The target is UPF0301 protein PA14_05290 from Pseudomonas aeruginosa.

Target sequence: MKQSSPTYLKHHFLIAMPHMADPNFAQTVTYLVEHNEQGAMGLVINRPSGLNLAEVLEQLKPDALPPARCQHIDIYNGGPVQTDRGFVLHPSGLSYQSTLELGELAMSTSQDVLFAIAAGTGPEKSLISLGYAGWEAGQLEAELSDNAWLTCPADPAILFDLPAEERLSAAAARLGVNLSLLTAQAGHA

Starting binder: MSKLEEGFSSSSFRSEFEMQAKKVIEMLEKGAPIDDIEEALDRLKSLLFIAILLEGEEELREIYEEIKNALKKEVEERERKQ

In silico complex, binder last:
Amino acid sequence: MKQSSPTYLKHHFLIAMPHMADPNFAQTVTYLVEHNEQGAMGLVINRPSGLNLAEVLEQLKPDALPPARCQHIDIYNGGPVQTDRGFVLHPSGLSYQSTLELGELAMSTSQDVLFAIAAGTGPEKSLISLGYAGWEAGQLEAELSDNAWLTCPADPAILFDLPAEERLSAAAARLGVNLSLLTAQAGHA
Amino acid sequence: MSKLEEGFSSSSFRSEFEMQAKKVIEMLEKGAPIDDIEEALDRLKSLLFIAILLEGEEELREIYEEIKNALKKEVEERERKQ
């Protein structure tokens, strides 16, 4: 037989198990943008940062007034690494100055996608993040072996169509898992 | 913040790495404060990671290590002059 291939989880959700103690990841769902022998990169999709698109646009163009709808477009905390670096997840098939295709999704990093969203000419659905999560080579595989994460294929409906606070339980439900039953007697010391 | 302008870039991660690497080299040549150079080097390390992971640019690691070593020598030189 040929050598076994590692299982990589590009385009999957990582669902933090209830015992996850790291405050960067406790109670999170993370979308894996890439996972290969060099490591993994992901964006946490259920942690709004408290910033909105209007505030970001004001910093990018101080003299322009963003459209009022931008105040209702949340910016997410995508993870602890480089929290001033931005990423926009959106459906595939739209291309901006800096776009990486990810199958059903794409990730854009240039300012033009933000202005397009503000103008109403951008992607119909999007998730705008600042910062990302990184795993060095072998690190995610070790964490998976230690049962730190549940995993499932990414579902764009969870990413775009649910409120942030519903995404964790919805992702777990795709696996038939109710996370609250795993910690129904939370309060362990 | 001015860092948000840099955080949404139309350049590839390799191009951003090359630009930031030149910035760190210029800071070393001009004798910038060590803390500022270390911050810039840390940002360069993060760019190296995503350039390798997302764009396959493993060759950039050698450039990063040369710059890191140059900073180490600069720190030793400034300490010797004190």
């Amino acid at each position: 037989m040929k050598q076994s291939s590692p299982t990589y989880l590009k385009h999957h959700f990582l669902i933090a198990m209830p015992h996850m103690a790291d405050p960067n990841f406790a109670q999170t769902v993370t979308y894996l943008v890439e996972h290969n022998e060099q490591g993994a990169m992901g964006l946490v999709i259920n942690r709004p940062s408290g910033l909105n698109l209007a505030e970001v646009l004001e910093q990018l163009k101080p003299d322009a007034l963003p459209p009022a709808r931008c105040q209702h477009i949340d910016i997410y905390n995508g993870g602890p690494v480089q929290t001033d670096r931005g990423f926009v997840l959106h459906p595939s098939g739209l291309s901006y100055q800096s776009t990486l295709e990810l199958g059903e999704l794409a990730m854009s990093t240039s300012q033009d996608v933000l202005f397009a969203i503000a103008a109403g000419t951008g992607p119909e659905k999007s998730l705008i993040s600042l910062g990302y999560a990184g795993w060095e080579a072998g690190q995610l595989e070790a964490e998976l072996s230690d049962n730190a994460w549940l995993t499932c294929p990414a579902d764009p409906a969870i990413l775009f169509d649910l409120p942030a606070e519903e995404r964790l339980s919805a992702a777990a439900a795709r696996l038939g898992v109710n996370l609250s039953l795993l910690t129904a007697q939370a309060g362990h010391a | 913040m001015s860092k948000l302008e840099e955080g949404f870039s139309s350049s590839s991660f390799r191009s951003e790495f090359e630009m930031q690497a030149k910035k760190v080299i210029e800071m070393l040549e001009k004798g910038a404060p060590i803390d500022d150079i270390e911050e810039a080097l840390d940002r360069l390390k993060s760019l190296l990671f995503i350039a390798i992971l997302l764009e396959g640019e493993e060759e950039l690691r050698e450039i990063y290590e040369e710059i890191k070593n140059a900073l180490k020598k600069e720190v030793e030189e400034r300490e010797r002059k004190q």

All structures and binding effects described here are predicted by computation, not measured.

## Candidate 1: position 10

What does S to G at position 10, in the loop after the binder's first helix, do?

Prediction: The swap is beneficial. S10 rests against target Q97, whereas glycine only grazes that area. The binder's E5 and S9 lose backbone hydrogen bonds, but its F8 gains one with target Q111, so glycine's flexibility may let the segment settle better. This becomes the template, the design that new swaps build on.

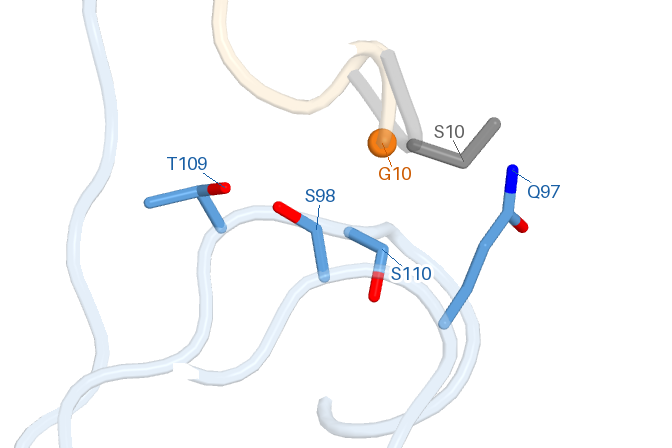
S to G at position 10, with the old residue gray, the new one orange, and target Q97, S98, T109 and S110 blue. Only one of the repeated predictions is pictured each time, with dashes for its possible hydrogen bonds; the discussion ignores those that don't recur across predictions.

## Candidate 2: position 13

How does a larger ring in the second helix fare, with F to W at position 13?

Prediction: Computed affinity is lower, and the template stays. Tryptophan keeps the contact with target R85 and adds F87, but binder L4 and F8 lose touch with target V56 and S110, respectively. Those losses may outweigh the gain.

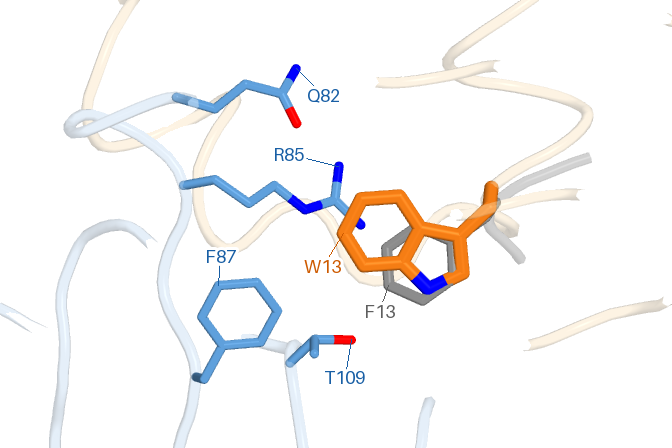
F to W at position 13, beside target R85 and F87.

## Candidate 3: position 46

What follows from S to N at position 46, in the third helix?

Prediction: Modelled affinity is higher, and N46 joins the template. Serine lies against target Q82, while the longer asparagine also reaches V81. That extra reach plausibly helps in this setting.

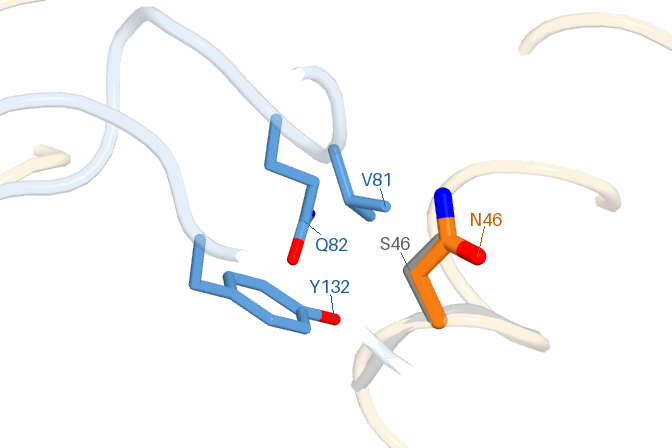
S to N at position 46, near target V81, Q82 and Y132.

## Candidate 4: position 49

One turn along that helix, what about F to L at position 49?

Prediction: The effect is neutral, so the template keeps F49. The ring spans target Y132, G134 and W135, whereas leucine meets only G134. New hydrogen bonds from the backbone of binder G10 to target S98 and T109 may compensate.

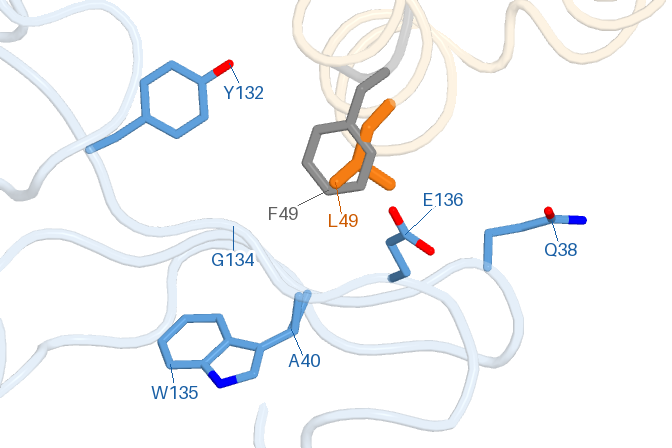
F to L at position 49, by target Y132, G134 and W135.

## Candidate 5: positions 13 and 47

What if F to W at position 13 comes with L to I at position 47, in the third helix?

Prediction: The pair is deleterious and is dropped. W13 touches target Q82 and F87 as well as R85, while I47, like leucine, hardly engages the target. Binder N46 loses target Q82 and binder F49 loses target Y132, but neither swap can be singled out.

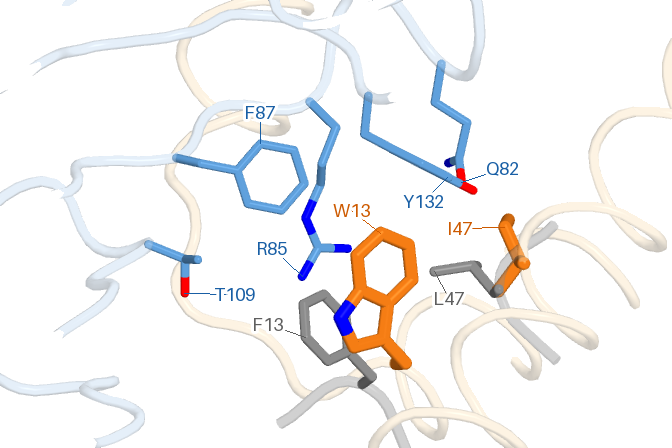
F to W at position 13 and L to I at position 47, with target Q82, R85 and F87.

## Candidate 6: position 16

What happens when E to L at position 16 removes a charge from the second helix?

Prediction: Expected affinity falls, so E16 stays. Glutamate forms a salt bridge with target R85. Leucine can lean on the arginine but cannot pair with its charge, which may explain part of the cost.

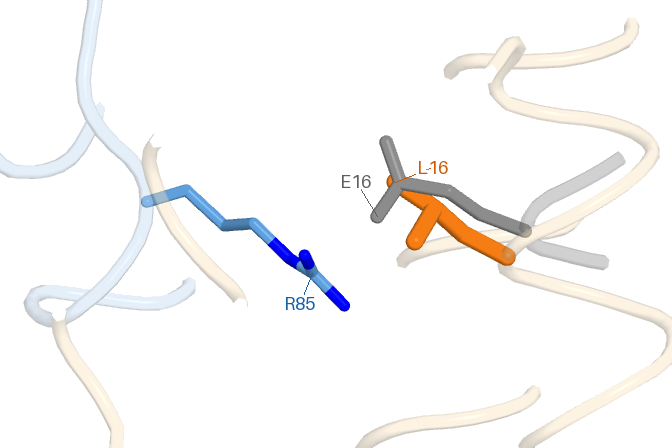
E to L at position 16, facing target R85.

## Candidate 7: position 13

With N46 in the template, how does F to W at position 13 do alone?

Prediction: It is strongly deleterious and is not kept. Tryptophan again adds target F87 to the R85 contact, while binder I50 parts from target R85. These modest changes do not explain so large a drop.

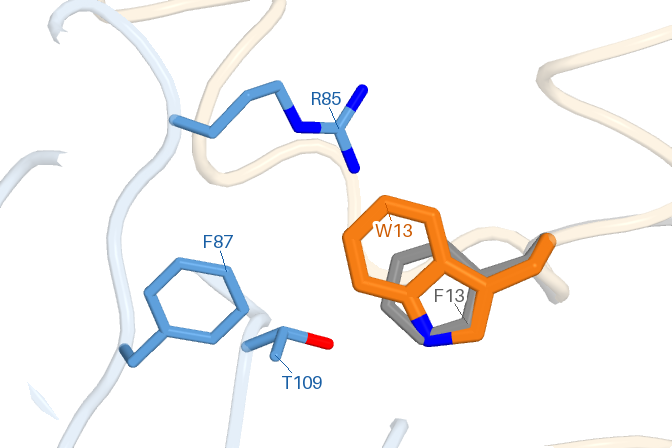
F to W at position 13, with target R85, F87 and T109.

## Candidate 8: position 4

In the first helix, what comes of L to S at position 4?

Prediction: Computed affinity is far lower, and L4 remains. Leucine nestles among target V56, Q59 and L130. Serine hydrogen-bonds to target Q59 and touches L60, but probably cannot replace the lost hydrophobic burial.

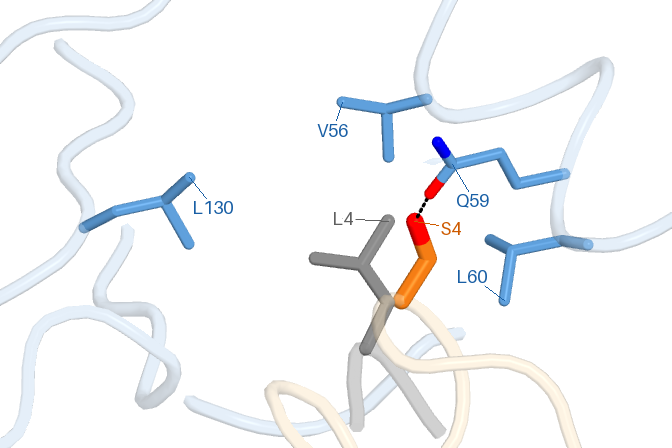
L to S at position 4, among target V56, Q59, L60 and L130.

## Candidate 9: positions 47 and 49

How do L to I at position 47 and F to L at position 49 behave together?

Prediction: They are slightly beneficial, and both enter the template. I47 only brushes target Q82 and Y132, and L49 keeps just G134 of the ring's partners. Since L49 alone is predicted to be neutral, isoleucine seems to tip the balance in its company, though the contacts do not show how.

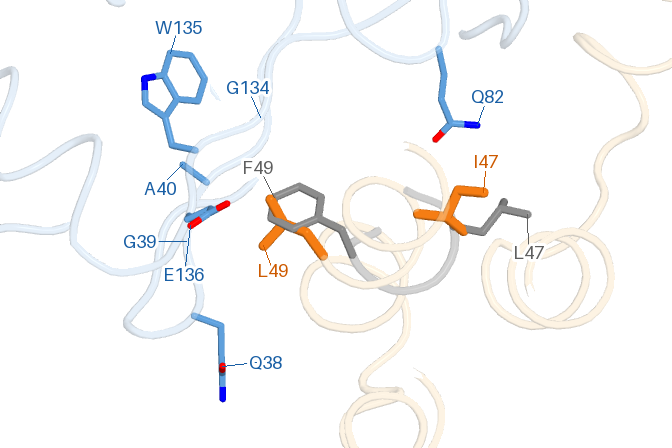
L to I at position 47 and F to L at position 49, near target Q82, G134 and W135.

## Candidate 10: position 13

What does removing the ring do, with F to L at position 13?

Prediction: Modelled affinity is about the same, and the template is unchanged. Phenylalanine contacts target R85 and F87, whereas leucine scarcely reaches R85. Binder N46 and I50 regain target Q82 and R85, respectively, perhaps offsetting the loss.

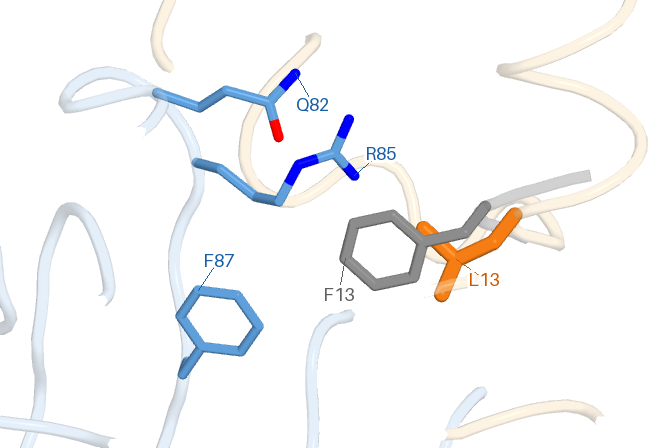
F to L at position 13, beside target Q82, R85 and F87.

## Candidate 11: positions 8 and 49

What about F to Y at position 8, in the first helix, together with L to Y at position 49?

Prediction: The combination is strongly deleterious and is set aside. Y8 keeps phenylalanine's contacts, including target L114, I128 and L130, adds F87, and hydrogen-bonds to the S129 backbone. Y49 trades target G134 for E136, whose salt bridge with binder K45 disappears. A hydroxyl in hydrophobic surroundings or the broken bridge could be responsible, but the effects cannot be separated.

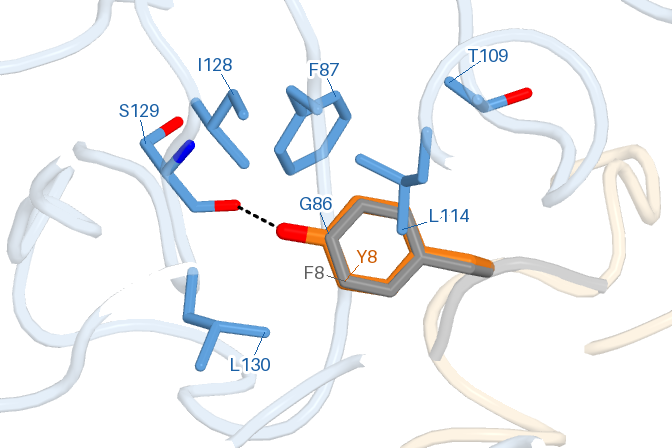
F to Y at position 8, among target F87, L114, I128, S129 and L130.

## Candidate 12: position 16

Now that I47 and L49 are present, what does E to L at position 16 do?

Prediction: Expected affinity is again lower, so the template holds. Leucine touches target R85 but gives up the salt bridge to it and a hydrogen bond to Q82. Binder R43 also loses its bridge to target D84, suggesting a wider disturbance of this polar patch.

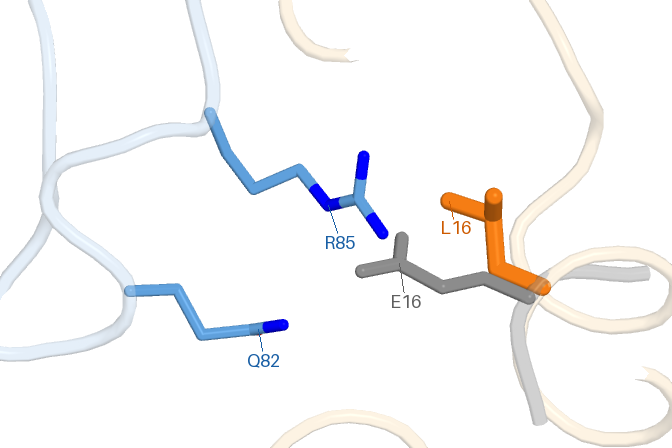
E to L at position 16, near target Q82 and R85.

## Candidate 13: position 13

On this same template, what is the effect of F to W at position 13?

Prediction: Computed affinity is slightly higher, and W13 is carried forward. The larger ring retains target R85 and F87 and now reaches Y132. Binder L54 gains target E34 and M41, although binder E16 loses its polar contacts. Only I47 and L49 distinguish this design from candidate 7, so together they may let tryptophan sit differently.

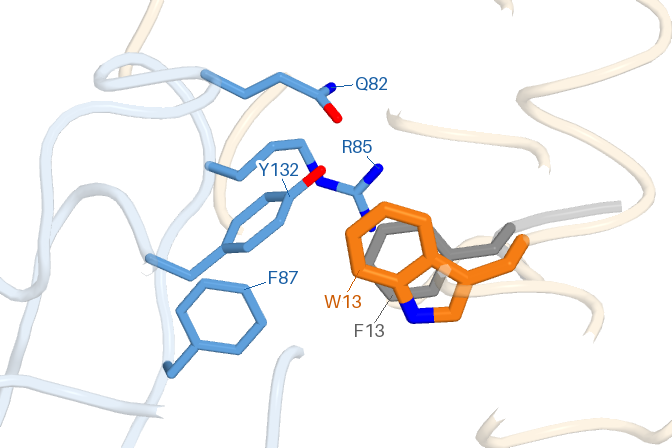
F to W at position 13, with target R85, F87 and Y132.

## Candidate 14: position 46

What if N to S at position 46 restores the starting residue?

Prediction: The reversal is neutral, and the template retains N46. Asparagine contacts target V81 and has a backbone hydrogen bond with Y132, while serine only skims both. Binder E16 recovers its bonds to target Q82 and R85, which may even things out.

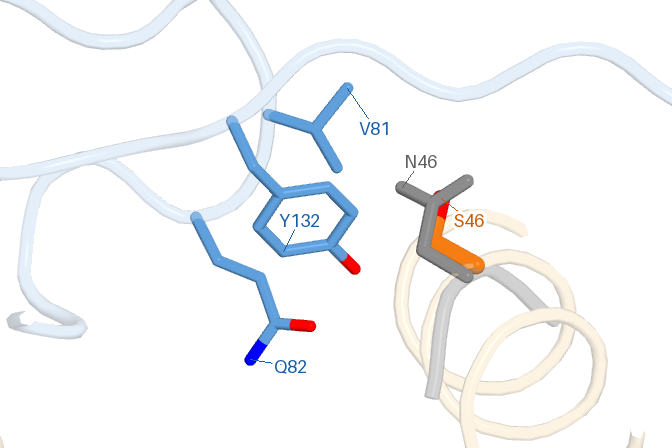
N to S at position 46, by target V81, Q82 and Y132.

## Candidate 15: positions 50 and 53

How does the third helix respond to I to M at position 50 plus L to M at position 53?

Prediction: Modelled affinity is lower, and neither swap is kept. M50 meets target M41 and Y132, as isoleucine does. M53 keeps most of leucine's contacts, losing target Q38 and gaining a backbone hydrogen bond with N36. Binder N46, L49 and L54 all lose contacts, so flexible methionines may fit less snugly than branched residues, though neither is tested alone.

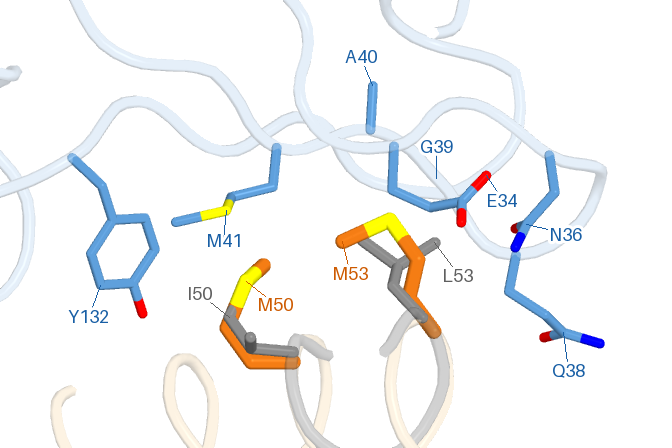
I to M at position 50 and L to M at position 53, near target N36, Q38, M41 and Y132.

## Candidate 16: position 54

What results from L to H at position 54, also in the third helix?

Prediction: The swap is strongly deleterious, and L54 stays. Leucine sits against target E34, M41 and L100. With histidine, the binder cannot be placed reliably, so its new contacts are uncertain. A polar ring probably suits this largely hydrophobic spot poorly.

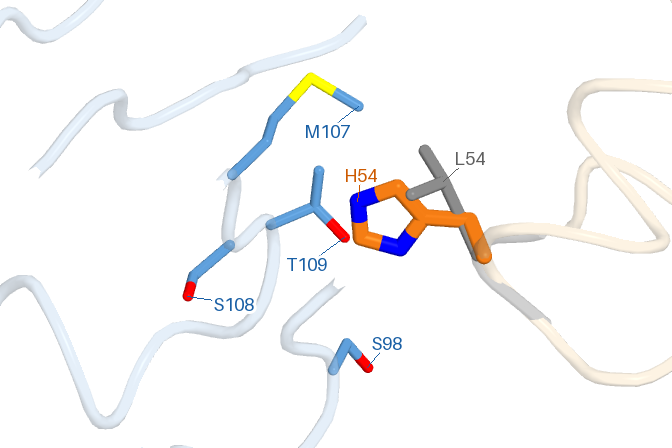
L to H at position 54, with the old binder overlaid on the new pose near target S98, M107, S108 and T109.

## What the target wants

The best design is candidate 13, which carries G10, W13, N46, I47 and L49. Its predicted affinity is far higher than the starting binder's, and its interface is modelled with confidence.

Final binder: MSKLEEGFSGSSWRSEFEMQAKKVIEMLEKGAPIDDIEEALDRLKNILLIAILLEGEEELREIYEEIKNALKKEVEERERKQ

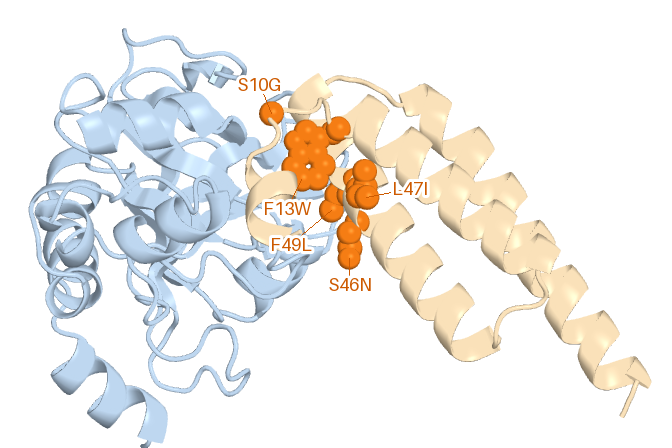
The final complex, with the target pale blue, the binder pale orange, and side chains that differ from the start as orange spheres.

The predictions favor hydrophobic side chains in two regions of the binder. In the first helix, L4 and F8 cover target V56, L114, I128 and L130. In the third, branched I50, L53 and L54 gather around target M41. They also favor a flexible glycine at binder position 10, whose backbone bonds to target S98 and T109, and glutamate over leucine at position 16, near target R85.

Other binder preferences depend on context. Tryptophan at position 13 is favored only alongside I47 and L49, asparagine at 46 helps one template but is dispensable in another, and position 49 needs no ring. The predictions argue against serine at 4, histidine at 54, paired tyrosines at 8 and 49, and paired methionines at 50 and 53.